The target is an AlpA family transcriptional regulator from Rhodobacterales.

Target sequence: MKQIADERLLTRKEVEEAFGLSKRFLELAAVNGGGPIMIKIGRSVRYRASDIRSWIDDHAVKSTSQLPGLAR

Starting nanobody, numbered sequentially along the chain: EVQLLESGGGEVQPGGSLRLSCAASGSTGTFIISSWYRQAPGKQREWVSTITVFGATNYAESVKGRFTISRDNAKNTLYLQMSSLRAEDTAVYYCARAKIFDPDWPEPLDYWGQGTLVTVKP

Predicted complex (target, then binder):
């Protein structure tokens, strides 16, 4: 399911399943910073789909442009 | 198991064009990141271009305006359209793709092809 409304709120699991951004990364970023904008609802964390899209586009390109090209 | 297979390489005259393809097999779902890299003889592998699952693209300065990355999600195939080719574009071209992106992983691209050779004659 590729089309998700911009304002749809997603759990970390749903973000990984829908967009491929690691749940582990999202959990660490909630503590350390540097991840997508989080929306807290009580004890729960959610992510707006549009914020995830923007974060991926901004950071995925930067990360891949700096890889040394070594394959494993 | 995901396997990536590049094709479309070959010999071409300066100013010529080639289109590279990278077919993915054994894959379910989408790739969040898809990239092309190249390695000329005696040099380090270098990044060429990246496309995200949402269609955002970026290019190395040396190829900007001459190369176009694209994909066909229905065929699970990544493309690199190369135009105005120059001798310095001679290299083995590799596709690399990821299903799960974690910017803190040392290897953020999960899958790599074996490469396809592009030779631009002097």
């Amino acid at each position: 399911m590729k089309q998700i409304a911009d304002e749809r709120l997603l759990t970390r699991k749903e973000v990984e399943e829908a967009f491929g951004l690691s749940k582990r990364f999202l959990e660490l970023a909630a503590v350390n910073g540097g991840g997508p904008i989080m929306i807290k609802i009580g004890r729960s964390v959610r992510y707006r789909a549009s914020d995830i899209r923007s974060w991926i586009d901004d950071h995925a390109v930067k990360s891949t442009s700096q890889l040394p090209g070594l394959a494993r | 198991e995901v396997q990536l297979l590049e094709s479309g390489g070959g010999e071409v005259q300066p100013g010529g064009s080639l289109r590279l393809s990278c077919a993915a097999s054994g894959s379910t779902g989408t790739f969040i990141i898809s990239s092309w890299y190249r390695q000329a003889p005696g040099k380090q592998r270098e990044w060429v271009s990246t496309i995200t699952v949402f269609g955002a693209t970026n290019y190395a300065e040396s190829v900007k305006g001459r190369f176009t990355i694209s994909r066909d999600n229905a065929k699970n195939t990544l493309y690199l359209q190369m135009s105005s080719l120059r001798a310095e574009d001679t290299a083995v071209y590799y596709c690399a793709r990821a299903k799960i992106f974690d910017p803190d992983w040392p290897e953020p691209l999960d899958y790599w092809g074996q490469g396809t050779l592009v030779t631009v004659k002097p």

Every structure and effect here comes from a computer prediction of the interface, and none has been confirmed by experiment.

## T50I

We begin in the binder's CDR2 with T50I, which is expected to hurt. In the parent sequence, our best design so far, T50 hydrogen-bonds to target T64. Isoleucine keeps the branched shape but lacks the hydroxyl, and the variant cannot be reliably placed on the target. The missing bond is the likely cause.

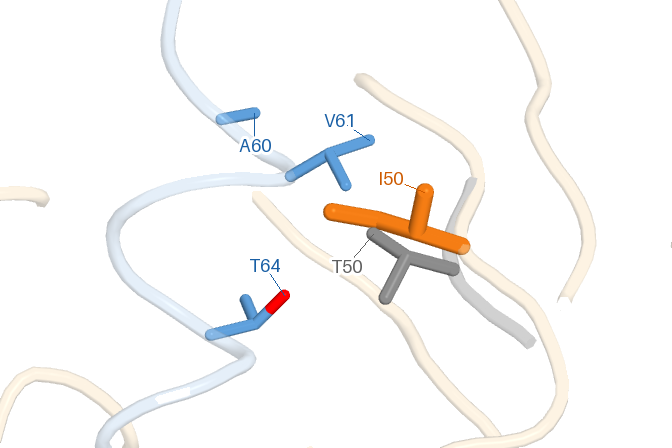
T50I beside target A60, V61 and T64, with the old side chain gray, the new one orange and target residues blue. In every panel, a dashed line is a polar contact in that particular model; the text counts only contacts that most of the models share.

## T30E

T30E, in CDR1, is predicted to make little difference. Neither threonine nor glutamate holds a steady contact with the target, so the added charge probably has no partner. Binder W105 picks up a contact with target R24 without evident benefit, and we keep T30.

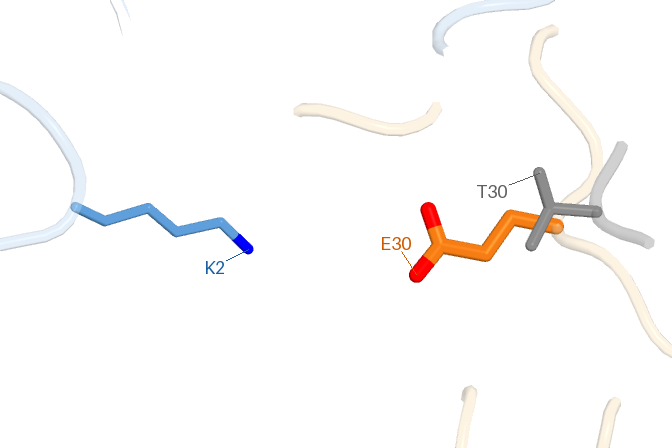
T30E, shown with target K2.

## D102I

For D102I, in CDR3, the predicted effect is negative. The aspartate hydrogen-bonds to target S22, rests against F25 and forms a salt bridge with R24. Isoleucine can make neither polar interaction, which may be why no convincing complex emerges.

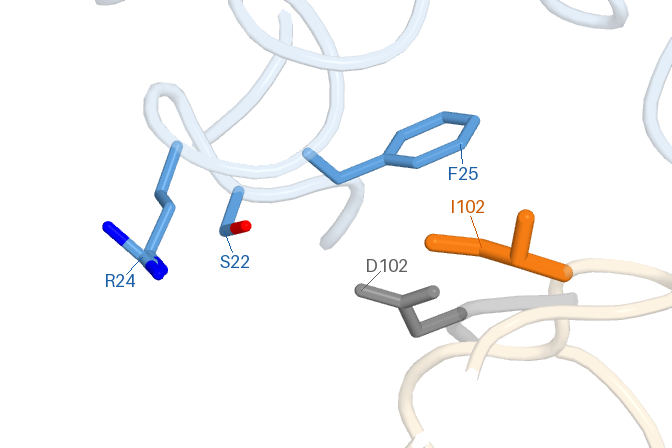
D102I near target S22, R24 and F25.

## T52D

Back in CDR2, T52D is expected to hurt. The threonine hydrogen-bonds to target D57, whereas with aspartate the binder's placement becomes uncertain. Presumably, we have traded a hydrogen bond donor for a negative charge that repels its former partner.

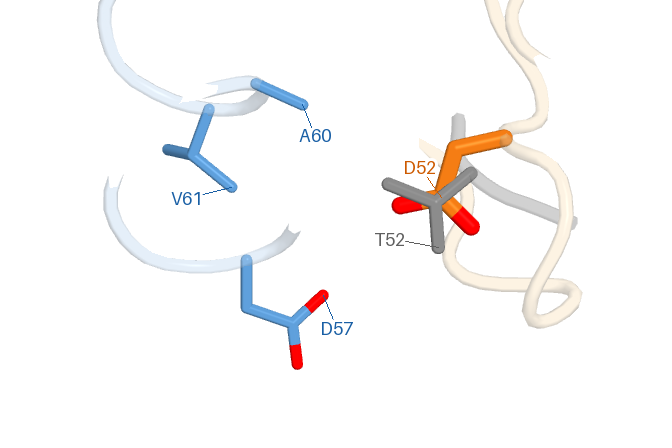
T52D alongside target D57, A60 and V61.

## F54E

F54E, in the same loop, has a negative predicted effect. The phenylalanine lies against target F19, R53, I56 and D57, and the glutamate variant finds no dependable fit. You might imagine glutamate pairing with R53, but putting a charge against the nonpolar F19 and I56 probably costs more than that could repay.

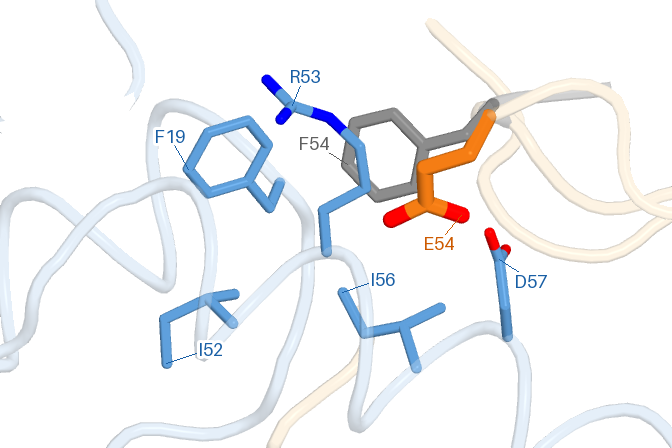
F54E laid onto the parent's pose, with target F19, I52, R53, I56 and D57.

## P103Q

The CDR3 mutation P103Q is expected to hurt. Proline nestles against two aromatic target residues, F25 and W55, and its ring also restricts the backbone. With glutamine, the bound arrangement is unclear. A flexible, polar side chain may sacrifice both the packing and the loop's shape.

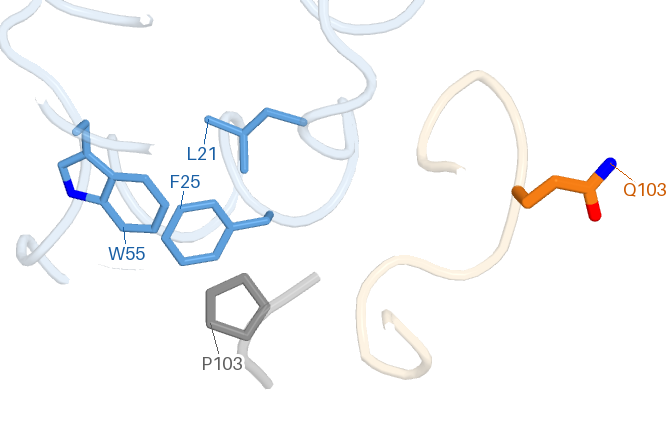
P103Q superimposed on the parent's pose, with target L21, F25 and W55.

## F101T

With F101T, also in CDR3, the predicted effect is negative. F101 makes backbone-to-backbone hydrogen bonds with target G20 and S22, and contacts A60 and S63. Threonine has the same backbone groups, yet gives no reliable complex, suggesting that the large ring helps seat this segment. Our parent sequence is still the starting one.

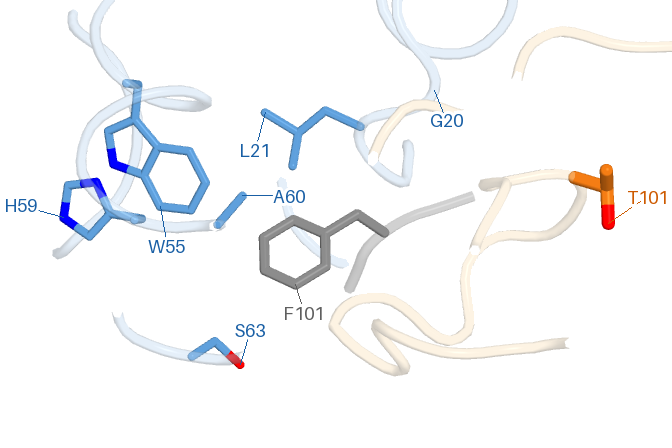
F101T laid onto the parent's pose, with target G20, L21, W55, H59, A60 and S63.

## I32V

I32V, in CDR1, is expected to help a great deal. Valine is one carbon smaller and touches the same target residues, F19, G20 and I56, while binder F101 gains a contact with target H59. Perhaps the smaller side chain lets the loops settle more snugly, though the contacts hardly explain so large a gain. This variant becomes the parent sequence.

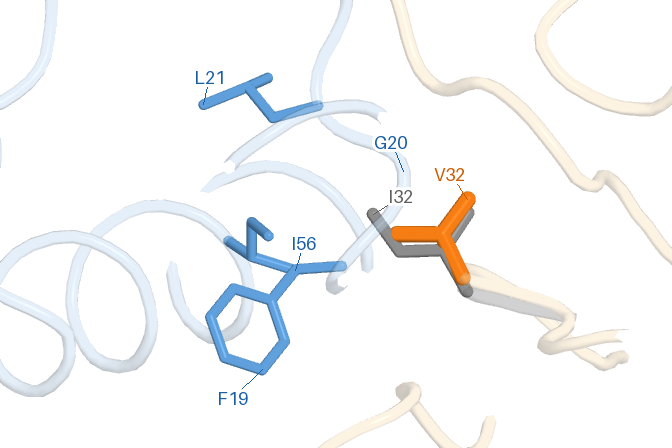
I32V among target F19, G20, L21 and I56.

## F101I

On this new parent sequence, F101I has a strongly negative predicted effect. Besides making its backbone bonds, F101 now meets target W55, H59, A60 and S63. Isoleucine leaves the binder without a trustworthy placement. Taken with the threonine result, this suggests that hydrophobicity alone cannot replace the ring's reach and flat face.

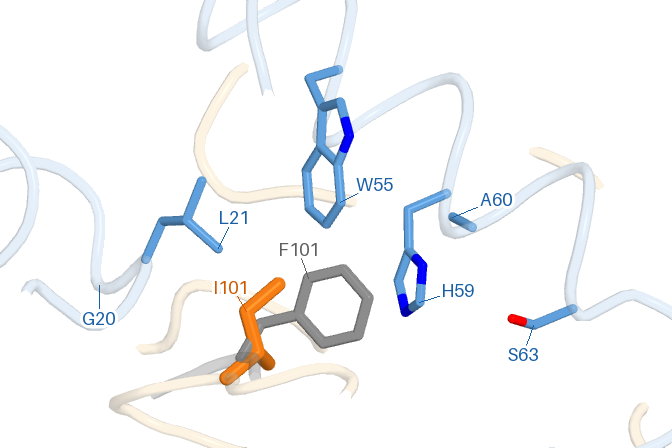
F101I with target G20, L21, W55, H59, A60 and S63.

## D102Y

D102Y is expected to hurt. Tyrosine still touches target S22, but loses the hydrogen bond to it and the salt bridge to R24. Elsewhere, binder P103 gains a contact with target L21, while binder I33, Y37 and F101 part from target T64, L67 and W55, respectively. Both replacements of D102 thus point to the value of a small, charged hydrogen bond acceptor.

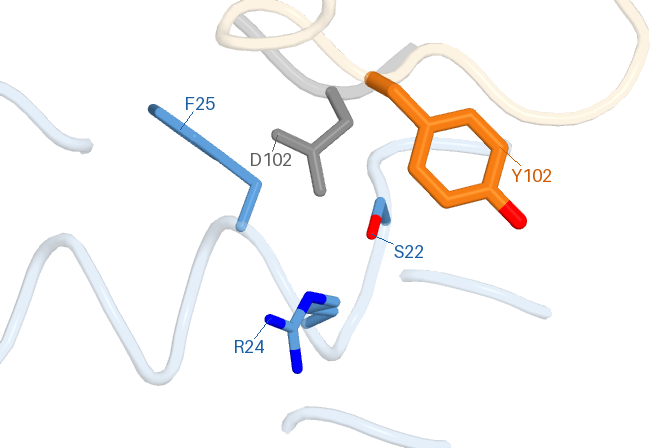
D102Y beside target S22, R24 and F25.

## T30M

The predicted effect of T30M is negative. Threonine only grazes target A18, and the longer, more hydrophobic methionine does no more. The contacts do not explain this result, and T30 stays.

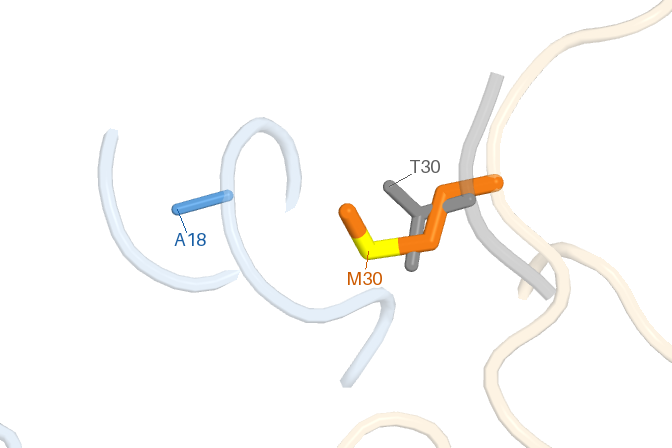
T30M next to target A18.

## V32W

V32W is expected to hurt badly. Valine fits against target F19, G20 and I56, whereas tryptophan yields no credible bound arrangement. With valine also ahead of isoleucine, the simplest reading is a tight space that a bulky double ring would overfill.

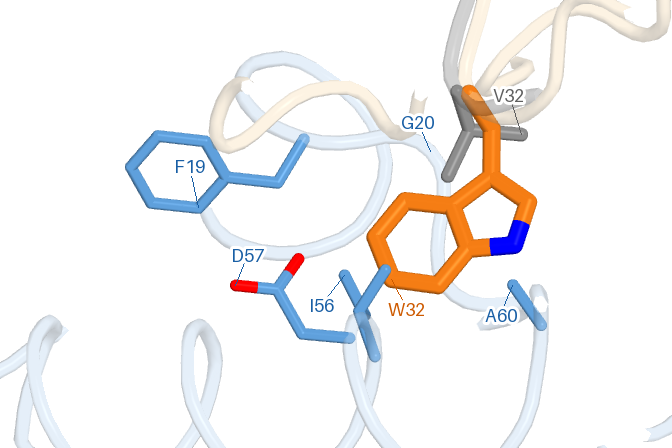
V32W superimposed on the parent's pose, with target F19, G20, I56, D57 and A60.

## E107D

For E107D, in CDR3, the predicted effect is positive. Glutamate just brushes target L70, and aspartate brushes L67 instead. The charge is unchanged, so the shorter side chain may simply suit the loop better, but such faint contacts leave the reason open. D107 joins V32 in the parent sequence.

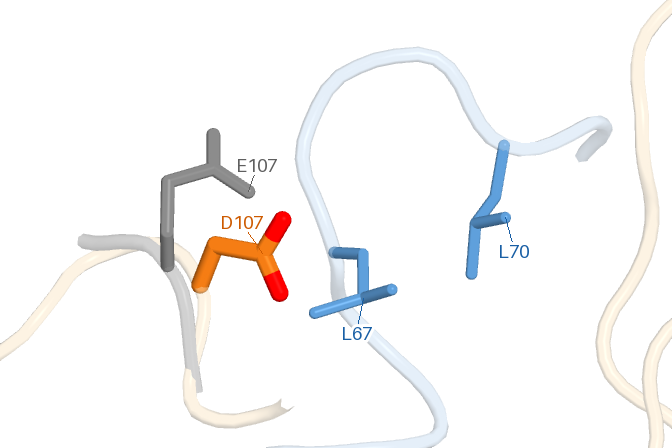
E107D near target L67 and L70.

## F54H

F54H has a large negative predicted effect. Histidine keeps the contacts with target F19 and R53 but loses I56. Binder I100 gains target G20, yet binder V32 and W47 lose target F19 and V61, respectively, and a backbone hydrogen bond between binder R45 and target A71 disappears. A smaller, more polar ring seems to cover this hydrophobic patch poorly.

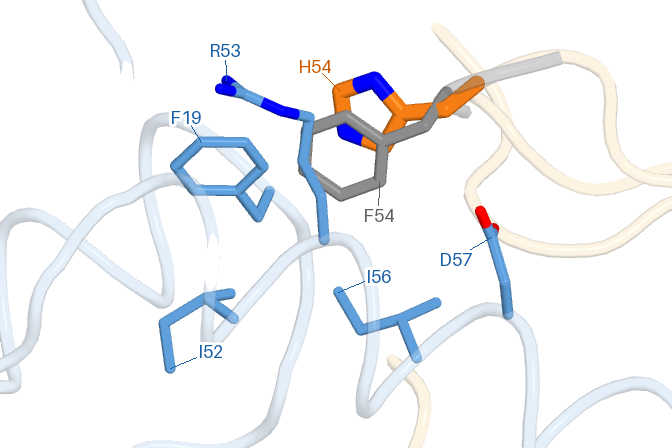
F54H among target F19, I52, R53, I56 and D57.

## F54V

F54V is expected to hurt severely. Valine still reaches target F19, R53 and I56, but binder V32 loses I56, and framework residues Q44 and R45 let go of target A71. Glutamate, histidine and valine all fall short, so phenylalanine's combination of size and nonpolar surface may help position the whole binder.

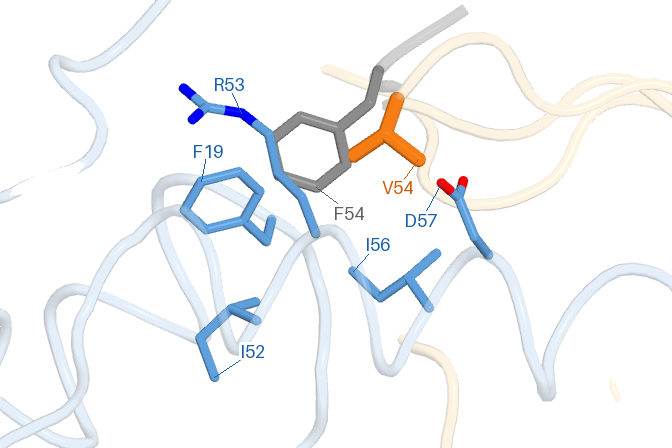
F54V with target F19, I52, R53, I56 and D57.

## L109N

L109N, in CDR3, is expected to help. Leucine leans on target T64, while asparagine only skims L67. Binder P108 now meets T64 and binder D104 reaches target R24, although binder I33 loses target A60. Since asparagine itself touches so little, the benefit may come from a rearrangement of the loop. We keep this mutation.

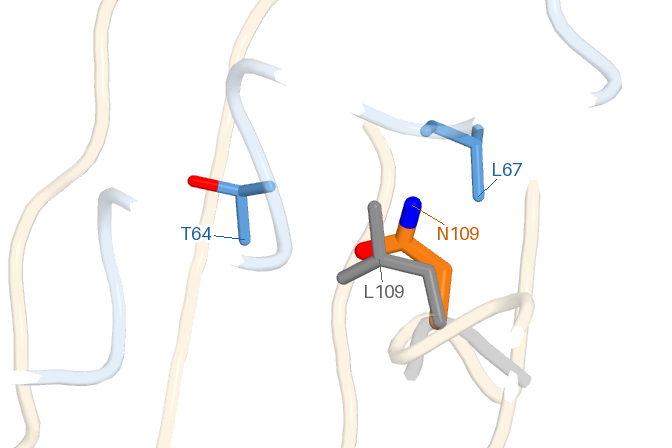
L109N beside target T64 and L67.

## The resulting design

The best design overall is I32V+E107D+L109N. Its interface is modelled with confidence, and the predicted effect relative to the start is strongly positive.

Final sequence: EVQLLESGGGEVQPGGSLRLSCAASGSTGTFVISSWYRQAPGKQREWVSTITVFGATNYAESVKGRFTISRDNAKNTLYLQMSSLRAEDTAVYYCARAKIFDPDWPDPNDYWGQGTLVTVKP

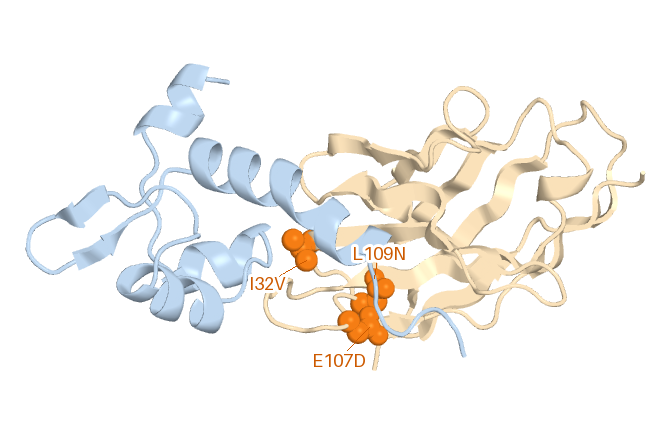
The whole final complex, with the target pale blue, the binder pale orange and the side chains of I32V+E107D+L109N as orange spheres.

So what does this target want from a binder? The predictions favor nonpolar side chains of well-matched size: a small valine at binder position 32 and a phenylalanine at 54, both against target F19 and I56. In CDR3, they favor F101, with its backbone bonded to target G20 and S22, and P103 against target F25 and W55.

They also favor specific polar partners. Binder T50 and T52 hydrogen-bond to target T64 and D57, respectively, and binder D102 engages both S22 and R24 on the target. Framework Y37 and W47 add contacts around target T64, though no variant tests them. Nearby, aspartate is preferred to glutamate at binder position 107, and asparagine to leucine at 109, for less certain reasons.

The predictions argue against bulk at binder position 32, methionine at 30, an acid facing target D57, giving up the rings at 54, 101 or 103, and trading the polar bonds at 50 or 102 for hydrophobic surface.